Interviewer: What is the target?

Designer: A fimbrial subunit from Proteus, possibly just one domain of it. Every structure and binding outcome here is a model's prediction, not a measurement.

Interviewer: The target sequence is: MVLDFGNIPDKNLYAYKRTPSKLFQLRLSECDLSIGKSVKITFKGEENQAMAGEGFLAISPGSQASGIAVGLESENGNALPINKETDKMSLTAGDTILNFYAFIQGEPDAIANKSIKRGPFSAIATFYLNYD

The starting design, an 87-residue minibinder, is: LGDYPYYVHYWLDGEPEIDPLEATTVDAAVEEARRVLERVEERLPSDVAVAGYLLDADGDPVLNDDGNPLAVPKDIRFRGYLEDDDQ

Computed backbone of the complex, before any changes:
Amino acid sequence: MVLDFGNIPDKNLYAYKRTPSKLFQLRLSECDLSIGKSVKITFKGEENQAMAGEGFLAISPGSQASGIAVGLESENGNALPINKETDKMSLTAGDTILNFYAFIQGEPDAIANKSIKRGPFSAIATFYLNYD
Amino acid sequence: LGDYPYYVHYWLDGEPEIDPLEATTVDAAVEEARRVLERVEERLPSDVAVAGYLLDADGDPVLNDDGNPLAVPKDIRFRGYLEDDDQ
Repeated sequence: MVLDFGNIPDKNLYAYKRTPSKLFQLRLSECDLSIGKSVKITFKGEENQAMAGEGFLAISPGSQASGIAVGLESENGNALPINKETDKMSLTAGDTILNFYAFIQGEPDAIANKSIKRGPFSAIATFYLNYD
Repeated sequence: LGDYPYYVHYWLDGEPEIDPLEATTVDAAVEEARRVLERVEERLPSDVAVAGYLLDADGDPVLNDDGNPLAVPKDIRFRGYLEDDDQ
């Protein structure tokens, strides 16, 4: 699965600190309710060190851009720190659709110093399911 | 079943699938299953993840430490281009 933010003007990070949230959906095909009626999810990945402890996903070392990280949110707009298991989410028989948001966060020091570097970026997280 | 040490079970278009895995350890079988499901997902919309879990040679679910079916983890890739404000 790939979420593409497209082209992001760096001035938006200096002005607003982050991009608007972008919806992404994980459709779990054929959720068998006999194995569990709920699931907890963990987004695992490398934490951004400039905002250590805040649960932002680091961009990959091959990126040309710098001074940014990926933030995740629940469908309710609550922060979803990486490497932390979510609360229970209900399953629906057949296909279950899980809604999340992602955004690009400017690092506070990079914004203050106007040192955000332009170019392409990528990041990877692995999501883990634990049926309950 | 029984011809392979592990299988990955998932559903596609309402049909159950059980694909054999050649790996002989649980960790290697999970990694092999991830690649199987990634290939399946390449033919689907980018916002679709196929849920799957590991079976042993007898066709029983391999269990995680909580006693629940061991689900196959999924990669999510984020990308973009940070640019000047005129494009």

Where do they meet?

Designer: Binder residues 74 to 83 form a strand lying between the target's N-terminal stretch and its segment from G119 to F127. Other binder residues reach the target near R27 and Y131.

Interviewer: What does the binder replacement P69S do?

Designer: P69, in a loop, rests against target I35. With serine, predicted binding is unchanged. The new residue only grazes I35, so that contact seems dispensable.

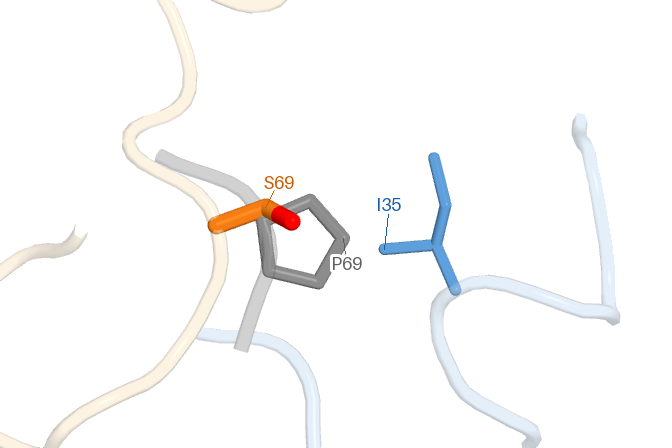
P69S beside target I35, with the old side chain gray, the new one orange and target residues blue. These views use one predicted model apiece and draw its polar contacts as dashes; the text goes by what most predictions agree on, which may be fewer bonds.

Interviewer: And F78L, in the long strand?

Designer: F78 sits among the target's hydrophobic L3, F5, L57, V70, L72, A102 and A123. The variant is predicted to bind about as well. Leucine reaches only L3, F5 and A123 but keeps the backbone hydrogen bond to A123, which may be enough.

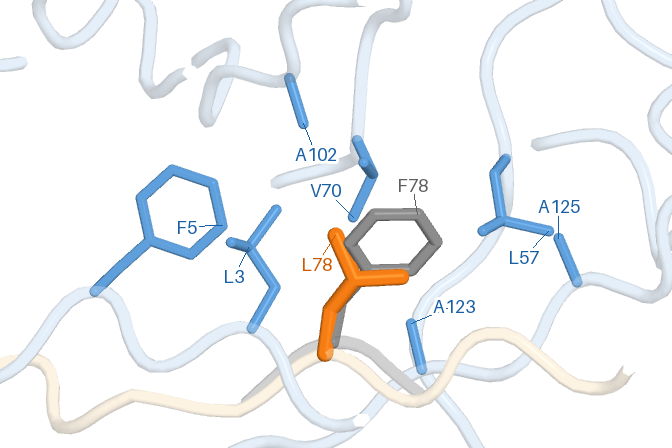
F78L among target L3, F5, L57, V70 and A123.

Interviewer: What about A51S?

Designer: A51, on another strand, touches target L28. Serine is predicted to strengthen binding, and this variant becomes the incumbent. S51 hydrogen-bonds to target Y131, while binder A49, D13 and G14 gain hydrogen bonds to target S29 and E30. A small polar side chain probably suits this spot by adding a bond with little bulk.

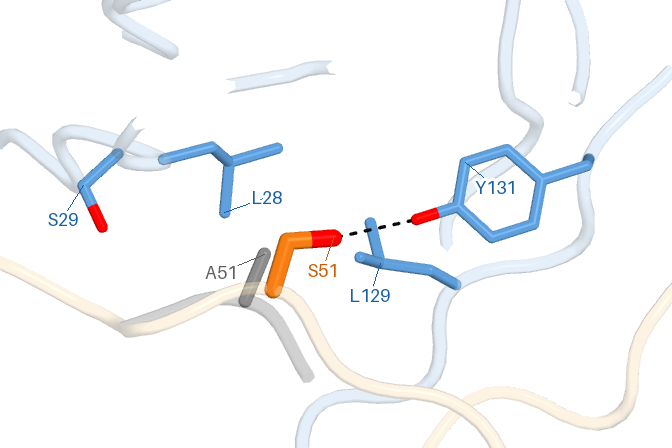
A51S with target L28, S29, L129 and Y131.

Interviewer: How do D47W, R79V and D85Y fare together?

Designer: Loop residue D47 pairs its backbone with target R27, while R79 and D85 form salt bridges with target D4 and K11. Predicted binding is reduced. Both bridges vanish, and W47 lies against target F24 and Q25, pairing with Q25 instead. Lost charge pairs or tryptophan's bulk could be responsible, but the effects can't be separated.

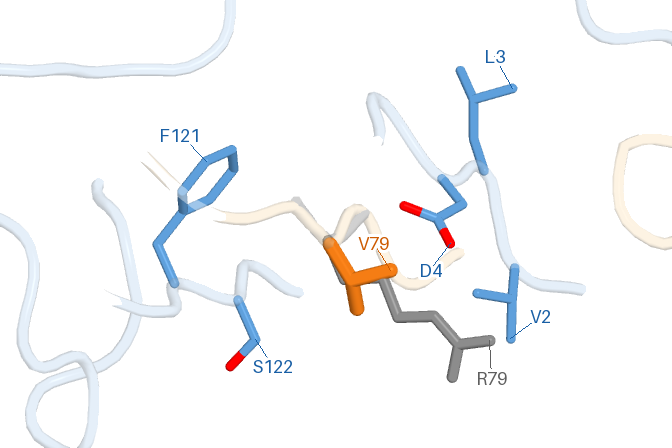
R79V near target V2, D4 and S122.

Interviewer: And S51E with N64S and D75P?

Designer: S51 hydrogen-bonds to target Y131, N64 to N130, and D75 to T126. This combination is predicted to weaken binding sharply. All three bonds go, and E51 presses against target L28 and L129. A charge beside leucines is plausibly costly, as is proline within a strand, though neither is tested alone.

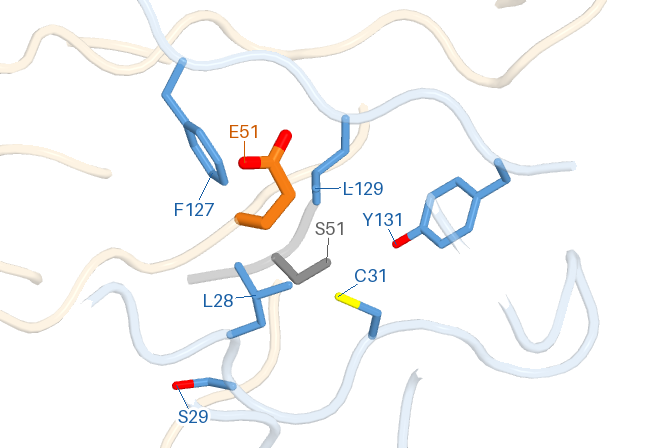
S51E near target L28, L129 and Y131.

Interviewer: What happens with D47N, R79A and Y81E?

Designer: D47 and R79 have the partners just described, and Y81 lies over target G119 and P120. Predicted binding holds steady, so the incumbent stays. N47 hydrogen-bonds to the backbone of target L23 and Q25. A79 loses the D4 salt bridge, but positions 79 and 81 keep their backbone bonds, which may matter more.

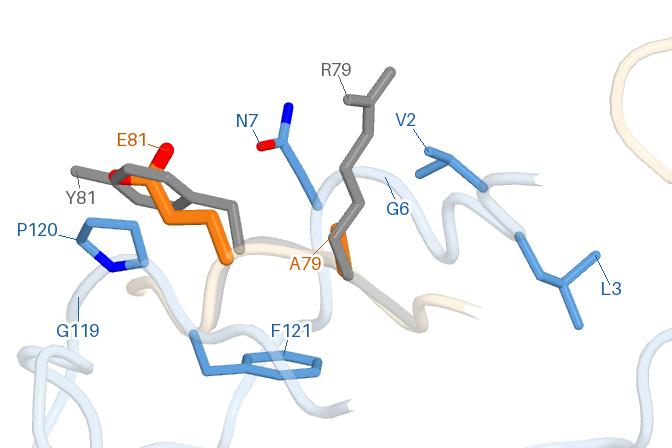
R79A and Y81E with target V2, L3, G119 and P120.

Interviewer: What does N64Y do alone?

Designer: N64 hydrogen-bonds from its loop to target N130. Tyrosine weakens predicted binding. It finds no lasting contact, and binder D66 and N68 lose their hydrogen bonds to target N130 and Y131. The asparagine likely helps position this loop.

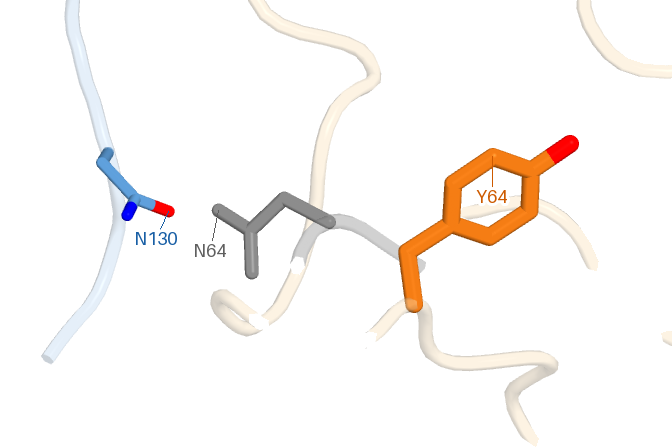
N64Y beside target N130.

Interviewer: And Y81R?

Designer: Besides covering target G119 and P120, Y81 bonds through its backbone to G6 and I8. The prediction shows no real change in binding. Arginine keeps all these contacts, so the ring appears unnecessary.

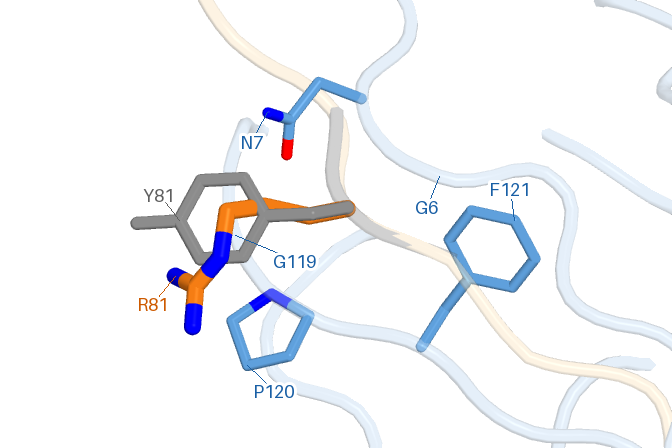
Y81R with target G6, G119 and P120.

Interviewer: What about K74V?

Designer: K74 begins the long strand, touching target F127 and pairing with its backbone. Predicted binding is unchanged. Valine, well suited to strands, does both jobs, suggesting the charge adds little.

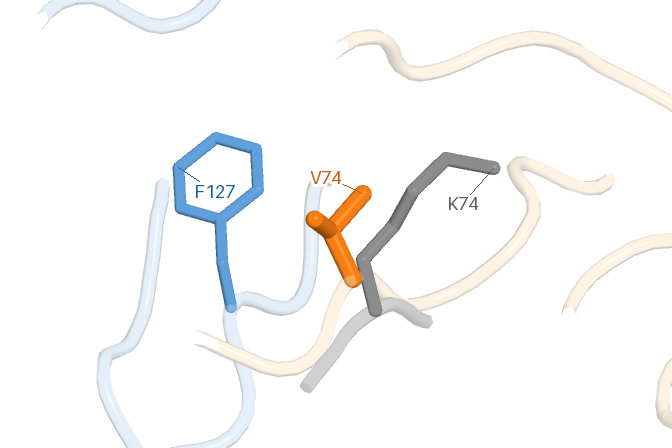
K74V against target F127.

Interviewer: And E83D, at that strand's other end?

Designer: E83 touches target N7 and makes backbone bonds with I8 and D10. The replacement leaves predicted binding level. The shorter aspartate loses N7 but retains the bonds, which presumably count for more.

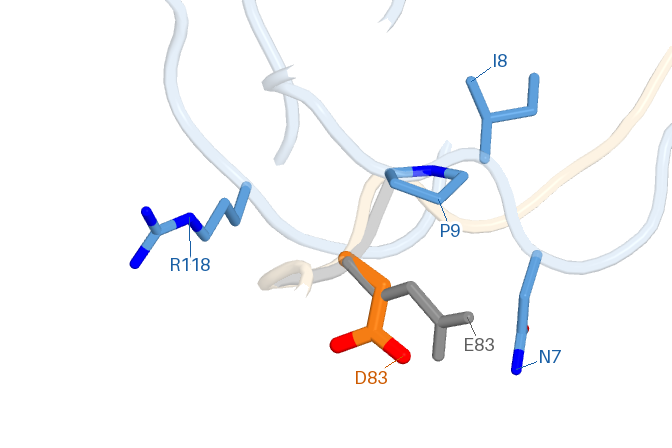
E83D near target N7, I8 and P9.

Interviewer: How about Y81Q, E83Q and D84A?

Designer: Y81 and E83 hold the contacts just described. D84, in the tail, forms a salt bridge with target R118 but sits near the like-charged D10. Binding is predicted to stay much the same. The glutamines preserve their positions' contacts, and A84 still touches R118. Losing an attraction and a repulsion together may even out.

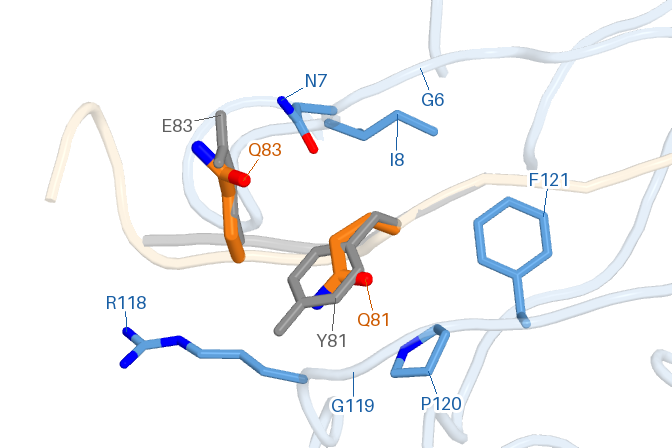
Y81Q and E83Q with target N7, I8, G119 and P120.

Interviewer: And F78I, G80M and D84Y?

Designer: F78 fills its hydrophobic pocket, G80 pairs its backbone with target F121, and D84 bridges to R118. Predicted binding drops. I78 packs only against target F5, Y84 loses the bridge, and M80 pushes among target F5, I8, I104 and F121. Binder D75, R77 and R79 also shed contacts. Methionine may crowd the strand out of place, but no variant isolates it.

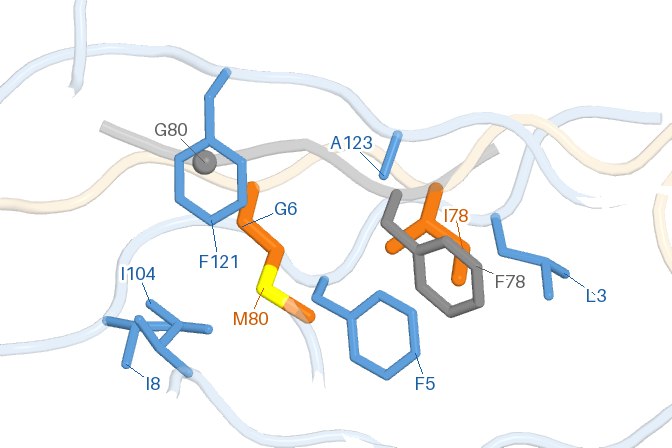
F78I and G80M among target F5, I8, I104 and F121.

Interviewer: What does L12A do?

Designer: L12, in the binder's first strand, just brushes target E30. Predicted binding is unaffected. Alanine brushes it too, so the position seems peripheral.

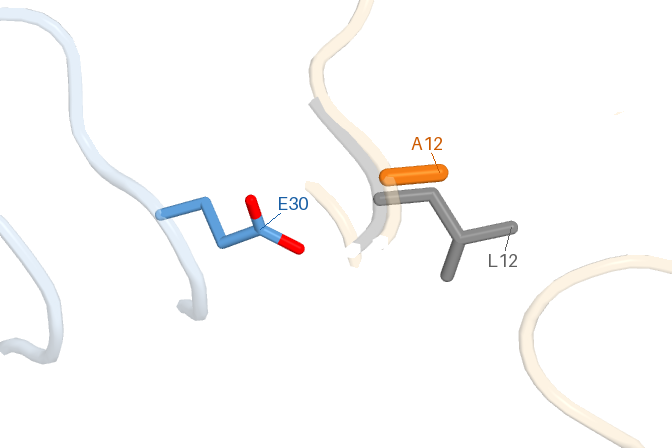
L12A near target E30.

Interviewer: What about W11Y, D47N and K74V together?

Designer: W11 lies against target E30 and D32, D47 pairs with R27, and K74 with F127. Predicted binding is improved, making this the incumbent, with S51 retained. Y11 moves onto target S29, G94 and D95, and V74 keeps F127. N47 touches target F24 and bonds to the backbone of L23 and Q25, while binder A49 also pairs with Q25 and E41 bonds to M1. This region may simply seat better. D47N and K74V each appeared in neutral variants, but W11Y is never tested alone, so the credit belongs to the combination.

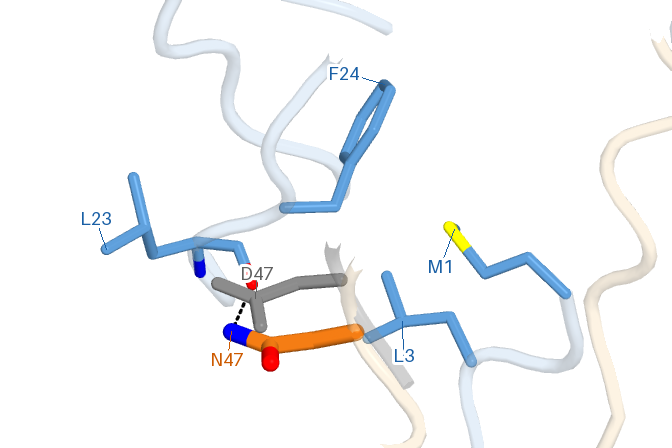
D47N near target M1, L23 and F24, with the old binder laid onto the new pose.

Interviewer: What does Y81R do on this incumbent?

Designer: Y81 still covers target G119 and P120. Again, predicted binding is unchanged. Arginine loses G119 but keeps P120 and the backbone bonds, apparently enough.

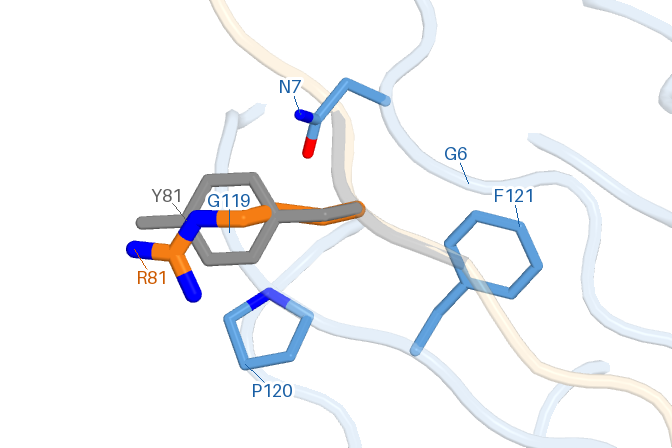
Y81R beside target G6, G119 and P120.

Interviewer: And F78A?

Designer: F78 still contacts the pocket running from target L3 and F5 to V70 and A102. With alanine, the modelled binding is about the same. Only the F5 contact and the backbone bond to A123 survive. Emptying a hydrophobic pocket usually costs something, and the contacts don't explain this tolerance.

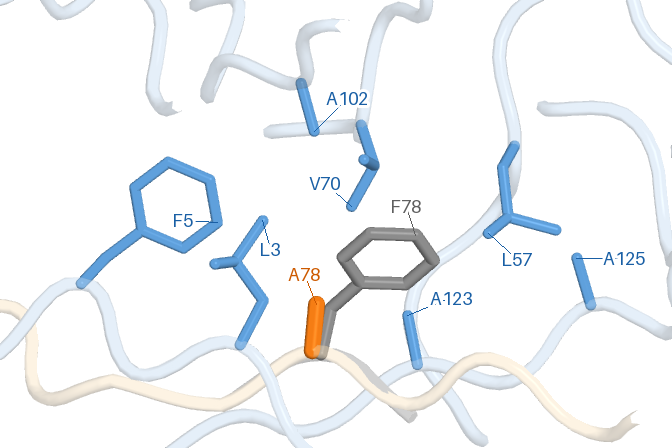
F78A among target L3, F5, L57, V70 and A102.

Interviewer: How do V50I, R79A and Y81R fare?

Designer: V50 skims target R27, R79 touches V2 and bridges to D4, and Y81 covers G119 and P120. Predicted binding is unchanged. I50 stays marginal, A79 gives up its side-chain contacts and R81 keeps P120. The backbone bonds at 79 and 81 persist, probably holding the strand in place.

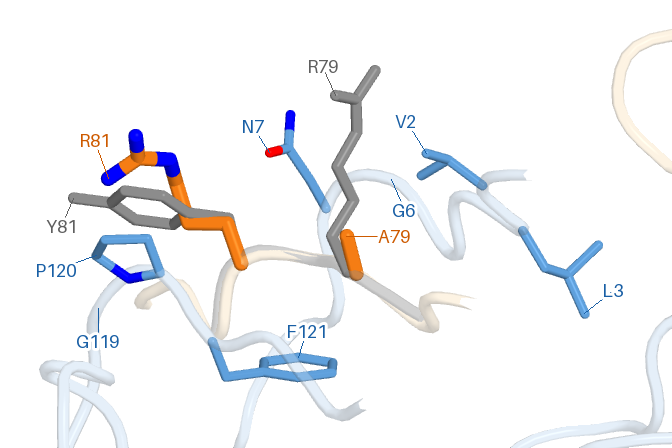
R79A and Y81R near target V2, L3, G119 and P120.

Interviewer: Which design comes out best overall?

Designer: The one carrying W11Y, D47N, A51S and K74V. It is predicted to bind far better than the start, with a confidently modelled interface. There, S51 pairs its backbone with target R27 rather than bonding to Y131.

Its sequence is: LGDYPYYVHYYLDGEPEIDPLEATTVDAAVEEARRVLERVEERLPSNVAVSGYLLDADGDPVLNDDGNPLAVPVDIRFRGYLEDDDQ

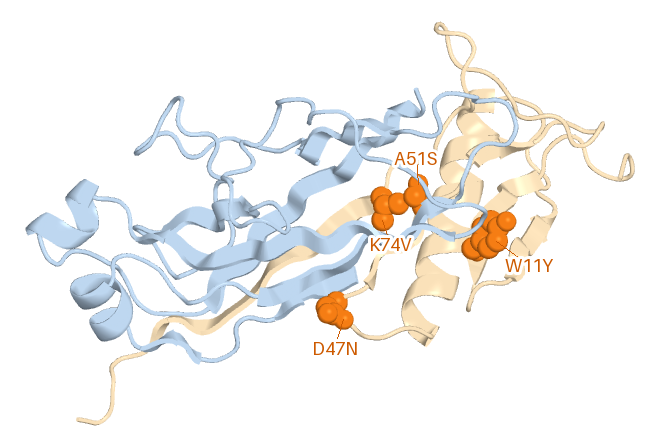
The final complex, with the target pale blue, the binder pale orange and side chains that differ from the start as orange spheres.

Interviewer: So what does this target want from a binder?

Designer: The predictions favor a strand at binder positions 74 to 83, hydrogen-bonded through its backbone on both sides. Its side chains are often forgiving: 74 accepts lysine or valine, 78 phenylalanine, leucine or alanine, 79 arginine or alanine, and 81 and 83 various polar residues. I76 and L82 make hydrophobic contacts, though neither is varied.

Beyond that strand, they favor serine at 51, asparagine at 64, and the combination of Y11 and N47 with V74. They argue against tyrosine at 64. Less certainly, since these come only in groups, they disfavor glutamate at 51, proline at 75, tryptophan at 47 and a bulky replacement for glycine at 80.